The target was a DUF2513 domain-containing protein from Betaproteobacteria.

Target sequence: MKRDFDLIRIILLEFESRPPSNIPLKFQHDDYDPAIINAHMTLLIEAGLLDGSTHEQINGPKFAFPIGLTWEGHDFLDSIKDPTLWEKAKKNVITPAGGVAFSVLKDWAVSEAKRHLGLP

Starting nanobody, numbered sequentially along the chain: QVQLQESGGGLEQPGGSLRLSCATSGVSSGFKEMGWYRQAPGKQRELVATFSREGLLAYADFVEGRFTISRDNAKNTVYLQMNGLRPEDTAVYYCHALVYDRSTGENVNYWGQGTQVTVSS

All the structures and binding effects here were predicted by computer, and none was measured in a laboratory.

As far as binding the target goes, S52→H was predicted to be about neutral. The CDR2 serine had only grazed the target's E14, whereas histidine lay against L13 and E14 and hydrogen-bonded to S17. The binder's K32 also gained a salt bridge to the target's E16. The extra contacts brought no clear gain, and the starting design remained the current lead.

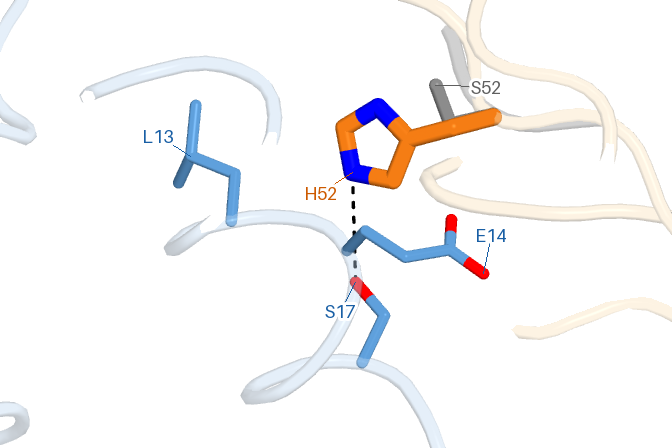
S52→H beside the target's L13, E14 and S17, with the old side chain gray, the new one orange and target residues blue. Here and below, any dashes link polar atoms that lie close in one sampled model; the discussion ignores those that don't recur across predictions.

Once E33→I/L56→Y was made, the predicted interaction was severely undermined, and the mutant could not be placed reliably on the target. E33, in CDR1, had sat near the like-charged target residue E14, while L56, in CDR2, had nestled among the target's I10, E14, F27 and H29. Tyrosine may have been too bulky there, but the two mutations could not be judged separately.

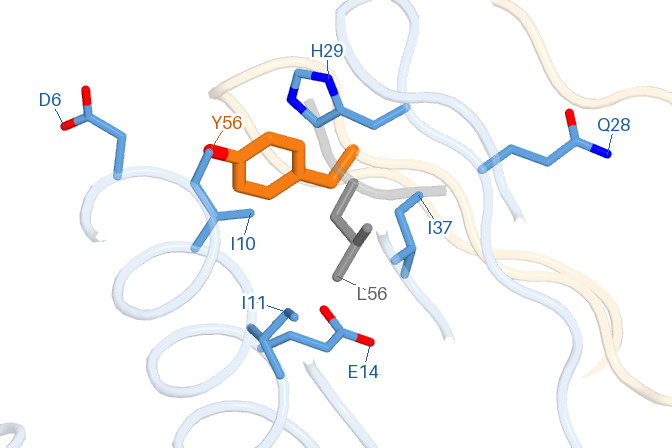
L56→Y, laid onto the earlier pose, among target residues including I10, E14 and H29.

For K32→N, the computed verdict was little or no effect. This CDR1 lysine had brushed the target's E16 and S17, and asparagine brushed L13 instead. One marginal contact replaced another, and the current lead stood.

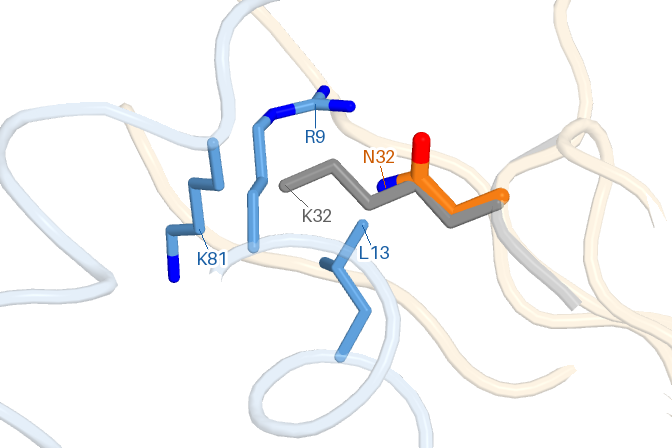
K32→N near the target's R9, L13 and K81, with the old binder laid onto the new pose.

Our model suggested that L56→A/L57→W greatly hindered recognition of the target, leaving no dependable binding position. L57, also in CDR2, had rested against the target's Q28 and shared a backbone hydrogen bond with it. Alanine presumably left a gap where L56 had been, although the large tryptophan might also have interfered.

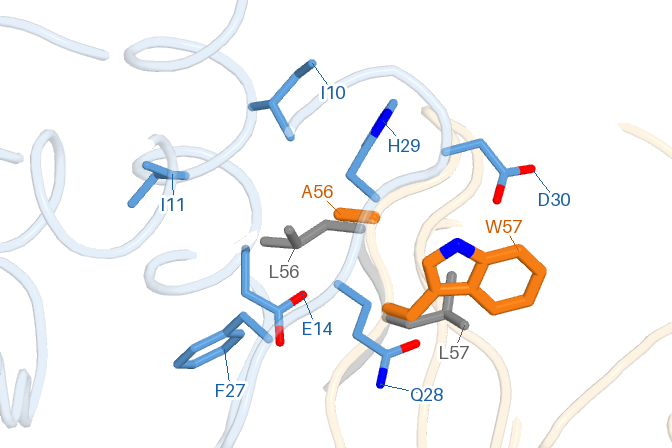
L56→A/L57→W, laid onto the earlier pose, near target residues including I10, F27 and Q28.

Against the current lead, the L56→K mutant lost heavily on predicted affinity and found no convincing fit. Lysine might have seemed a partner for the target's E14, but leucine's neighbors also included the nonpolar I10 and F27. Burying a charge among them was probably costly.

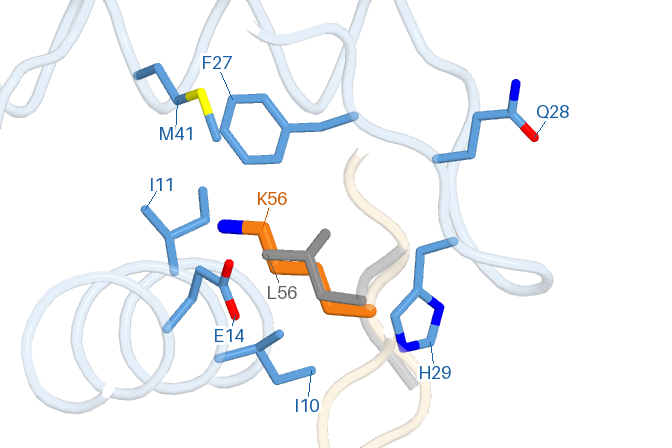
L56→K, laid onto the earlier pose, among target residues including I10, E14 and F27.

As for binding, T50→Y was predicted to be highly detrimental. The small CDR2 threonine had made only slight contact with the target's E14, and with tyrosine the complex became uncertain. There may have been no room for a ring.

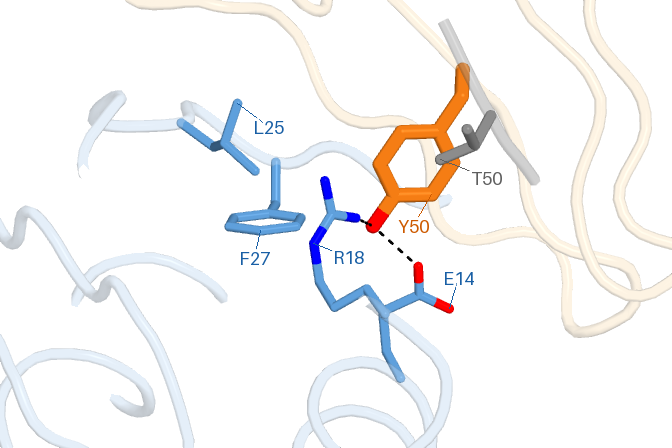
T50→Y beside the target's E14, R18, L25 and F27.

With L98→F in place, the modelled interaction was badly weakened, and no trustworthy arrangement emerged. This CDR3 leucine had leaned on the target's helix at S17. The larger, more rigid phenylalanine perhaps matched that surface poorly.

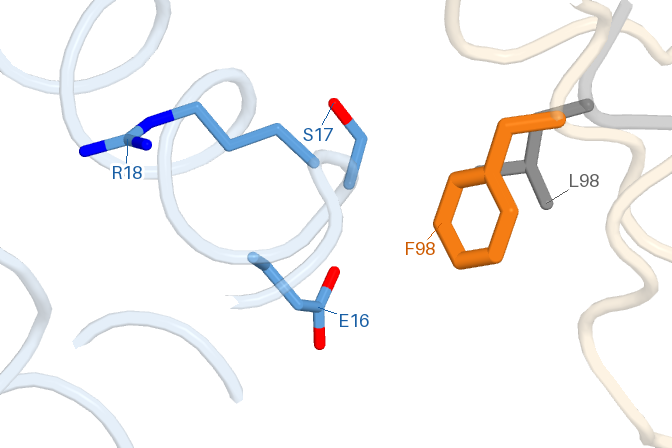
L98→F beside the target's E16, S17 and R18.

The prediction for S52→N/L56→S was strongly unfavorable, with the binder's placement unresolved. S52 had contributed just a light touch on the target's E14, whereas L56 had filled the space by I10 and F27. Replacing that leucine with a small polar residue was the likelier cause, though neither mutation was isolated.

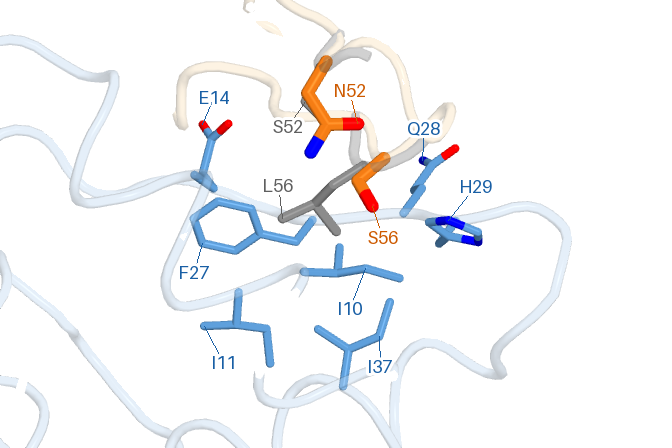
S52→N/L56→S, laid onto the earlier pose, near target residues including I10, E14 and F27.

Our model indicated that E33→Q/L57→T seriously impaired recognition, and it offered no reliable complex. Glutamine removed a negative charge near the target's E14, while threonine shortened the side chain that had lain along Q28. The earlier contacts did not explain so large a loss or show which mutation caused it.

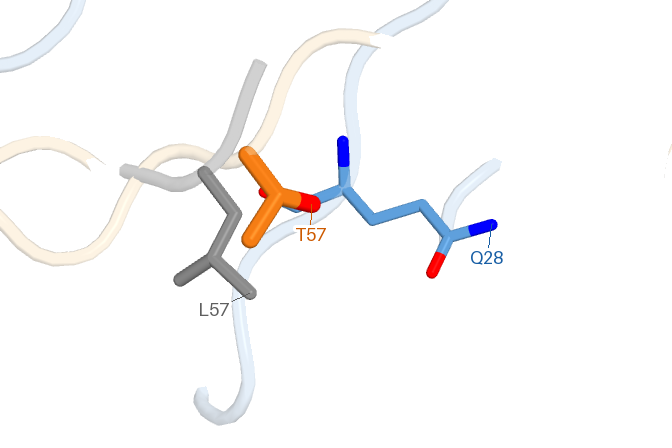
L57→T beside the target's Q28.

Compared with the current lead, L56→N fell far behind on predicted affinity, with no settled position on the target. Asparagine is close to leucine in size but polar. Together with the lysine result, this suggested that the site beside the target's I10 and F27 needed a hydrophobic occupant.

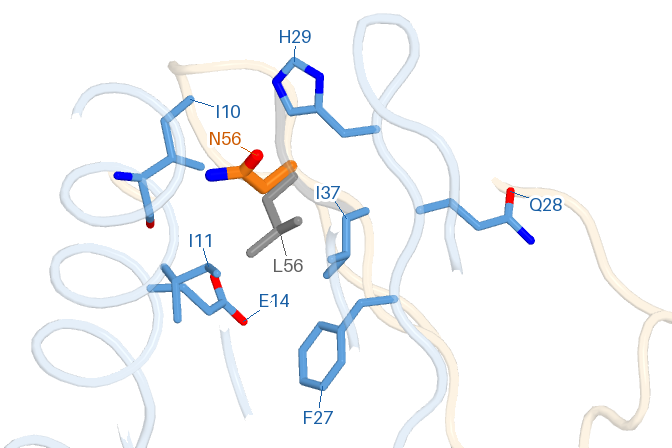
L56→N, laid onto the earlier pose, among target residues including I10, F27 and H29.

Where binding was concerned, K32→N/S52→H was predicted to be beneficial, and it became the current lead. N32 made no persistent contact, while H52 settled against the target's L13, which the binder's E54 ceased to touch. Each mutation had been about neutral alone, so the gain belonged to the pair, and the contacts did not reveal why.

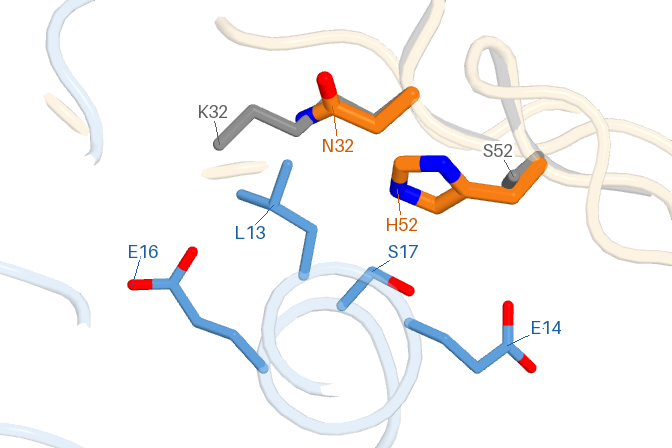
K32→N/S52→H near the target's L13, E14, E16 and S17.

Once A58→Q was introduced, the computed interaction was sharply undermined and the binding geometry became doubtful. This CDR2 alanine had pressed its methyl group against the target's F27. A longer, polar side chain probably could not fit so close to the target's strand.

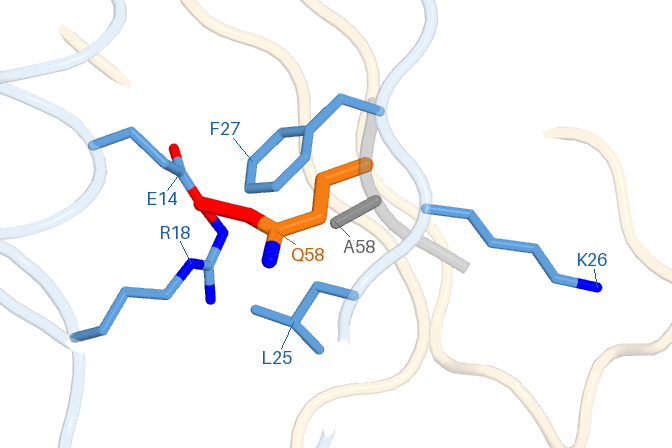
A58→Q beside the target's E14, R18, L25, K26 and F27.

E54→R came out as very unfavorable in the prediction, yielding no credible placement. In the current lead, this CDR2 glutamate formed a salt bridge with the target's R9, touched I10 and made a backbone hydrogen bond to H29. Reversing its charge likely turned the attraction to R9 into repulsion.

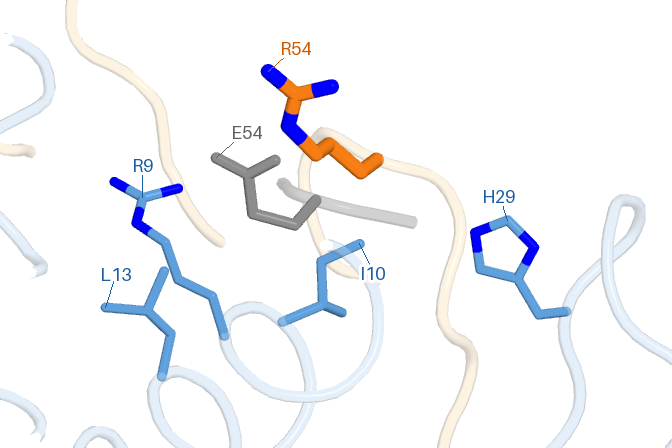
E54→R beside the target's R9, I10, L13 and H29.

Our model suggested that L57→K enhanced recognition, and this mutant became the current lead. Lysine kept both the backbone hydrogen bond and the packing with the target's Q28, and added a salt bridge to D30. Its long hydrocarbon stem apparently did leucine's job while its charged tip reached a new partner. Elsewhere, the binder's E54 regained contact with the target's L13, and the binder's D61 lost its salt bridge to the target's K26.

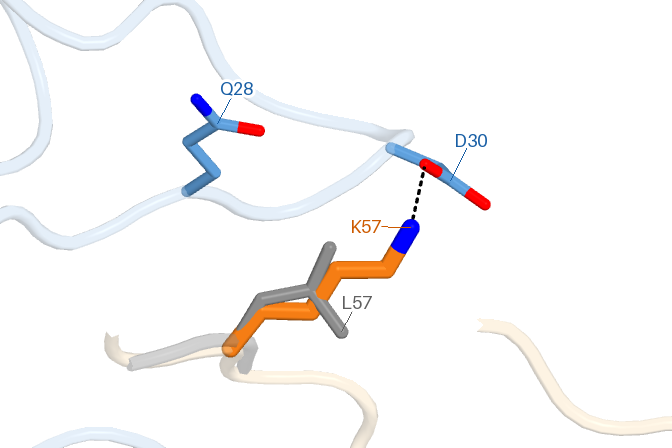
L57→K beside the target's Q28 and D30.

Against the current lead, the L56→I/L98→P mutant lost by a wide margin on predicted affinity. L56 had been touching the target's I11, E14, F27 and H29; isoleucine kept E14 and H29, traded I11 for I10 and lost F27. Proline only skimmed the target's S17, where L98 had fitted closely. Either loss could have mattered, and a new contact between the binder's L47 and the target's L25 did not compensate.

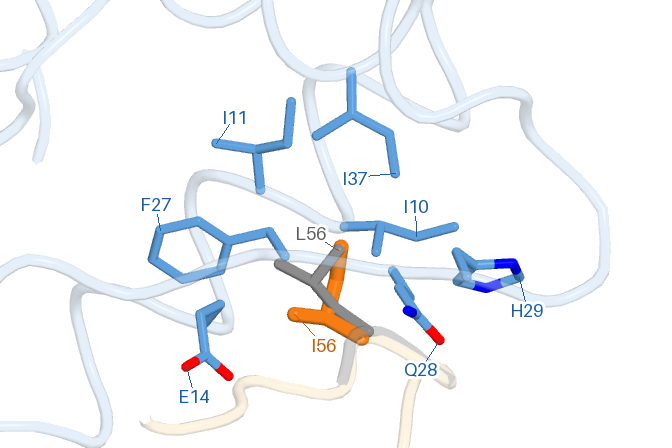
L56→I among target residues including I10, I11, E14, F27 and H29.

For binding to the target, H52→Y/Y59→E was predicted to be severely detrimental. At position 52, tyrosine met the target's E14 and R18 instead of L13. At position 59 in CDR2, glutamate retained the backbone hydrogen bond to the target's K26 but lost the ring's packing against Q28. The binder's L98 also left the target's S17, while its N32, L47 and E54 made new contacts. The interface seemed to have shifted, and neither mutation could be blamed alone.

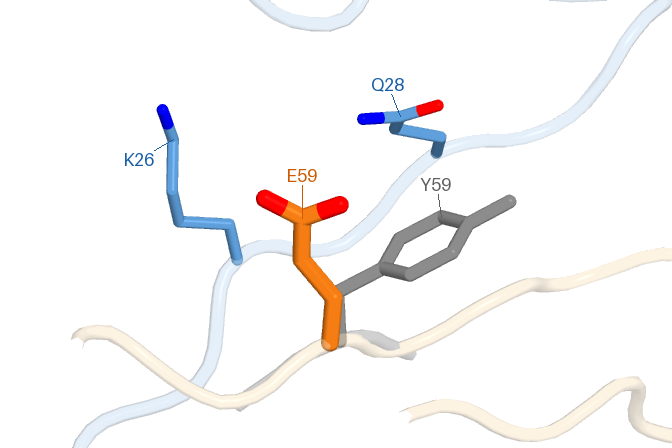
Y59→E beside the target's K26 and Q28.

Once E33→L was made, the predicted interaction was strengthened, giving a new current lead. Leucine only lightly touched the target's E14, S17 and R18, but the like-charge pairing with E14 was gone. The binder's T50 and H52 also gained hydrogen bonds to the target's R18 and S17, respectively. Relief of repulsion plausibly helped. Isoleucine and glutamine had removed the same charge, but in an earlier design and alongside other mutations that may have masked any benefit.

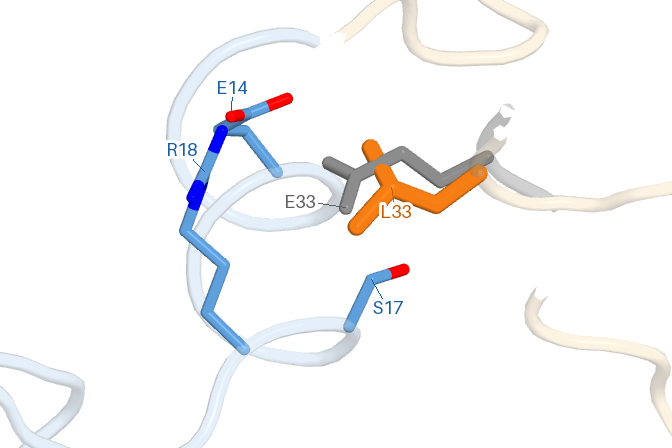
E33→L beside the target's E14, S17 and R18.

The best design overall thus carried K32→N/E33→L/S52→H/L57→K. It was predicted to bind far better than the starting nanobody, through a confidently modelled interface.

Final sequence: QVQLQESGGGLEQPGGSLRLSCATSGVSSGFNLMGWYRQAPGKQRELVATFHREGLKAYADFVEGRFTISRDNAKNTVYLQMNGLRPEDTAVYYCHALVYDRSTGENVNYWGQGTQVTVSS

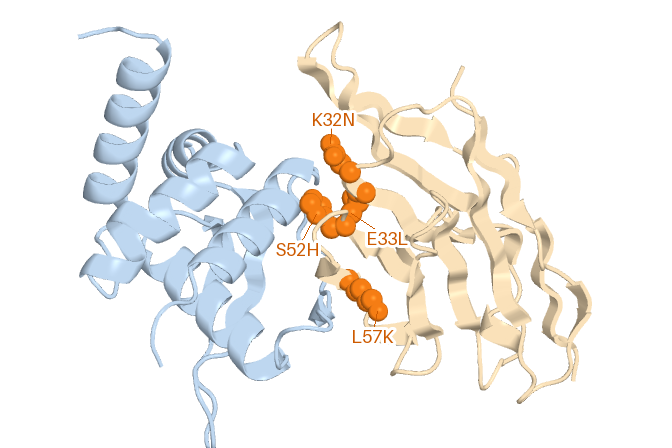
The final complex, with the target pale blue, the binder pale orange and the side chains that differed from the start as orange spheres.

Taken together, the predictions favored an interface carried by CDR2, spanning the target's helix around L13 and E14 and its strand from K26 to Q28. At the center they favored leucine at binder position 56, against the target's I11, E14, F27 and H29. Along the strand, the binder's K57 and Y59 supplied backbone hydrogen bonds and packing, with K57 also reaching the target's D30. Between them, a small A58 suited the target's L25 and F27, and the framework's D61 rested on the target's P24.

On the helical side, the predictions favored a compact, hydrogen-bonding threonine at binder position 50, histidine at 52 together with asparagine at 32, glutamate at 54, and leucines at 33 and 98. They argued against charged or polar residues at 56, larger side chains such as tyrosine at 50, glutamine at 58 or phenylalanine at 98, a positive charge at 54 near the target's R9, and a negative charge at 33 facing the target's E14.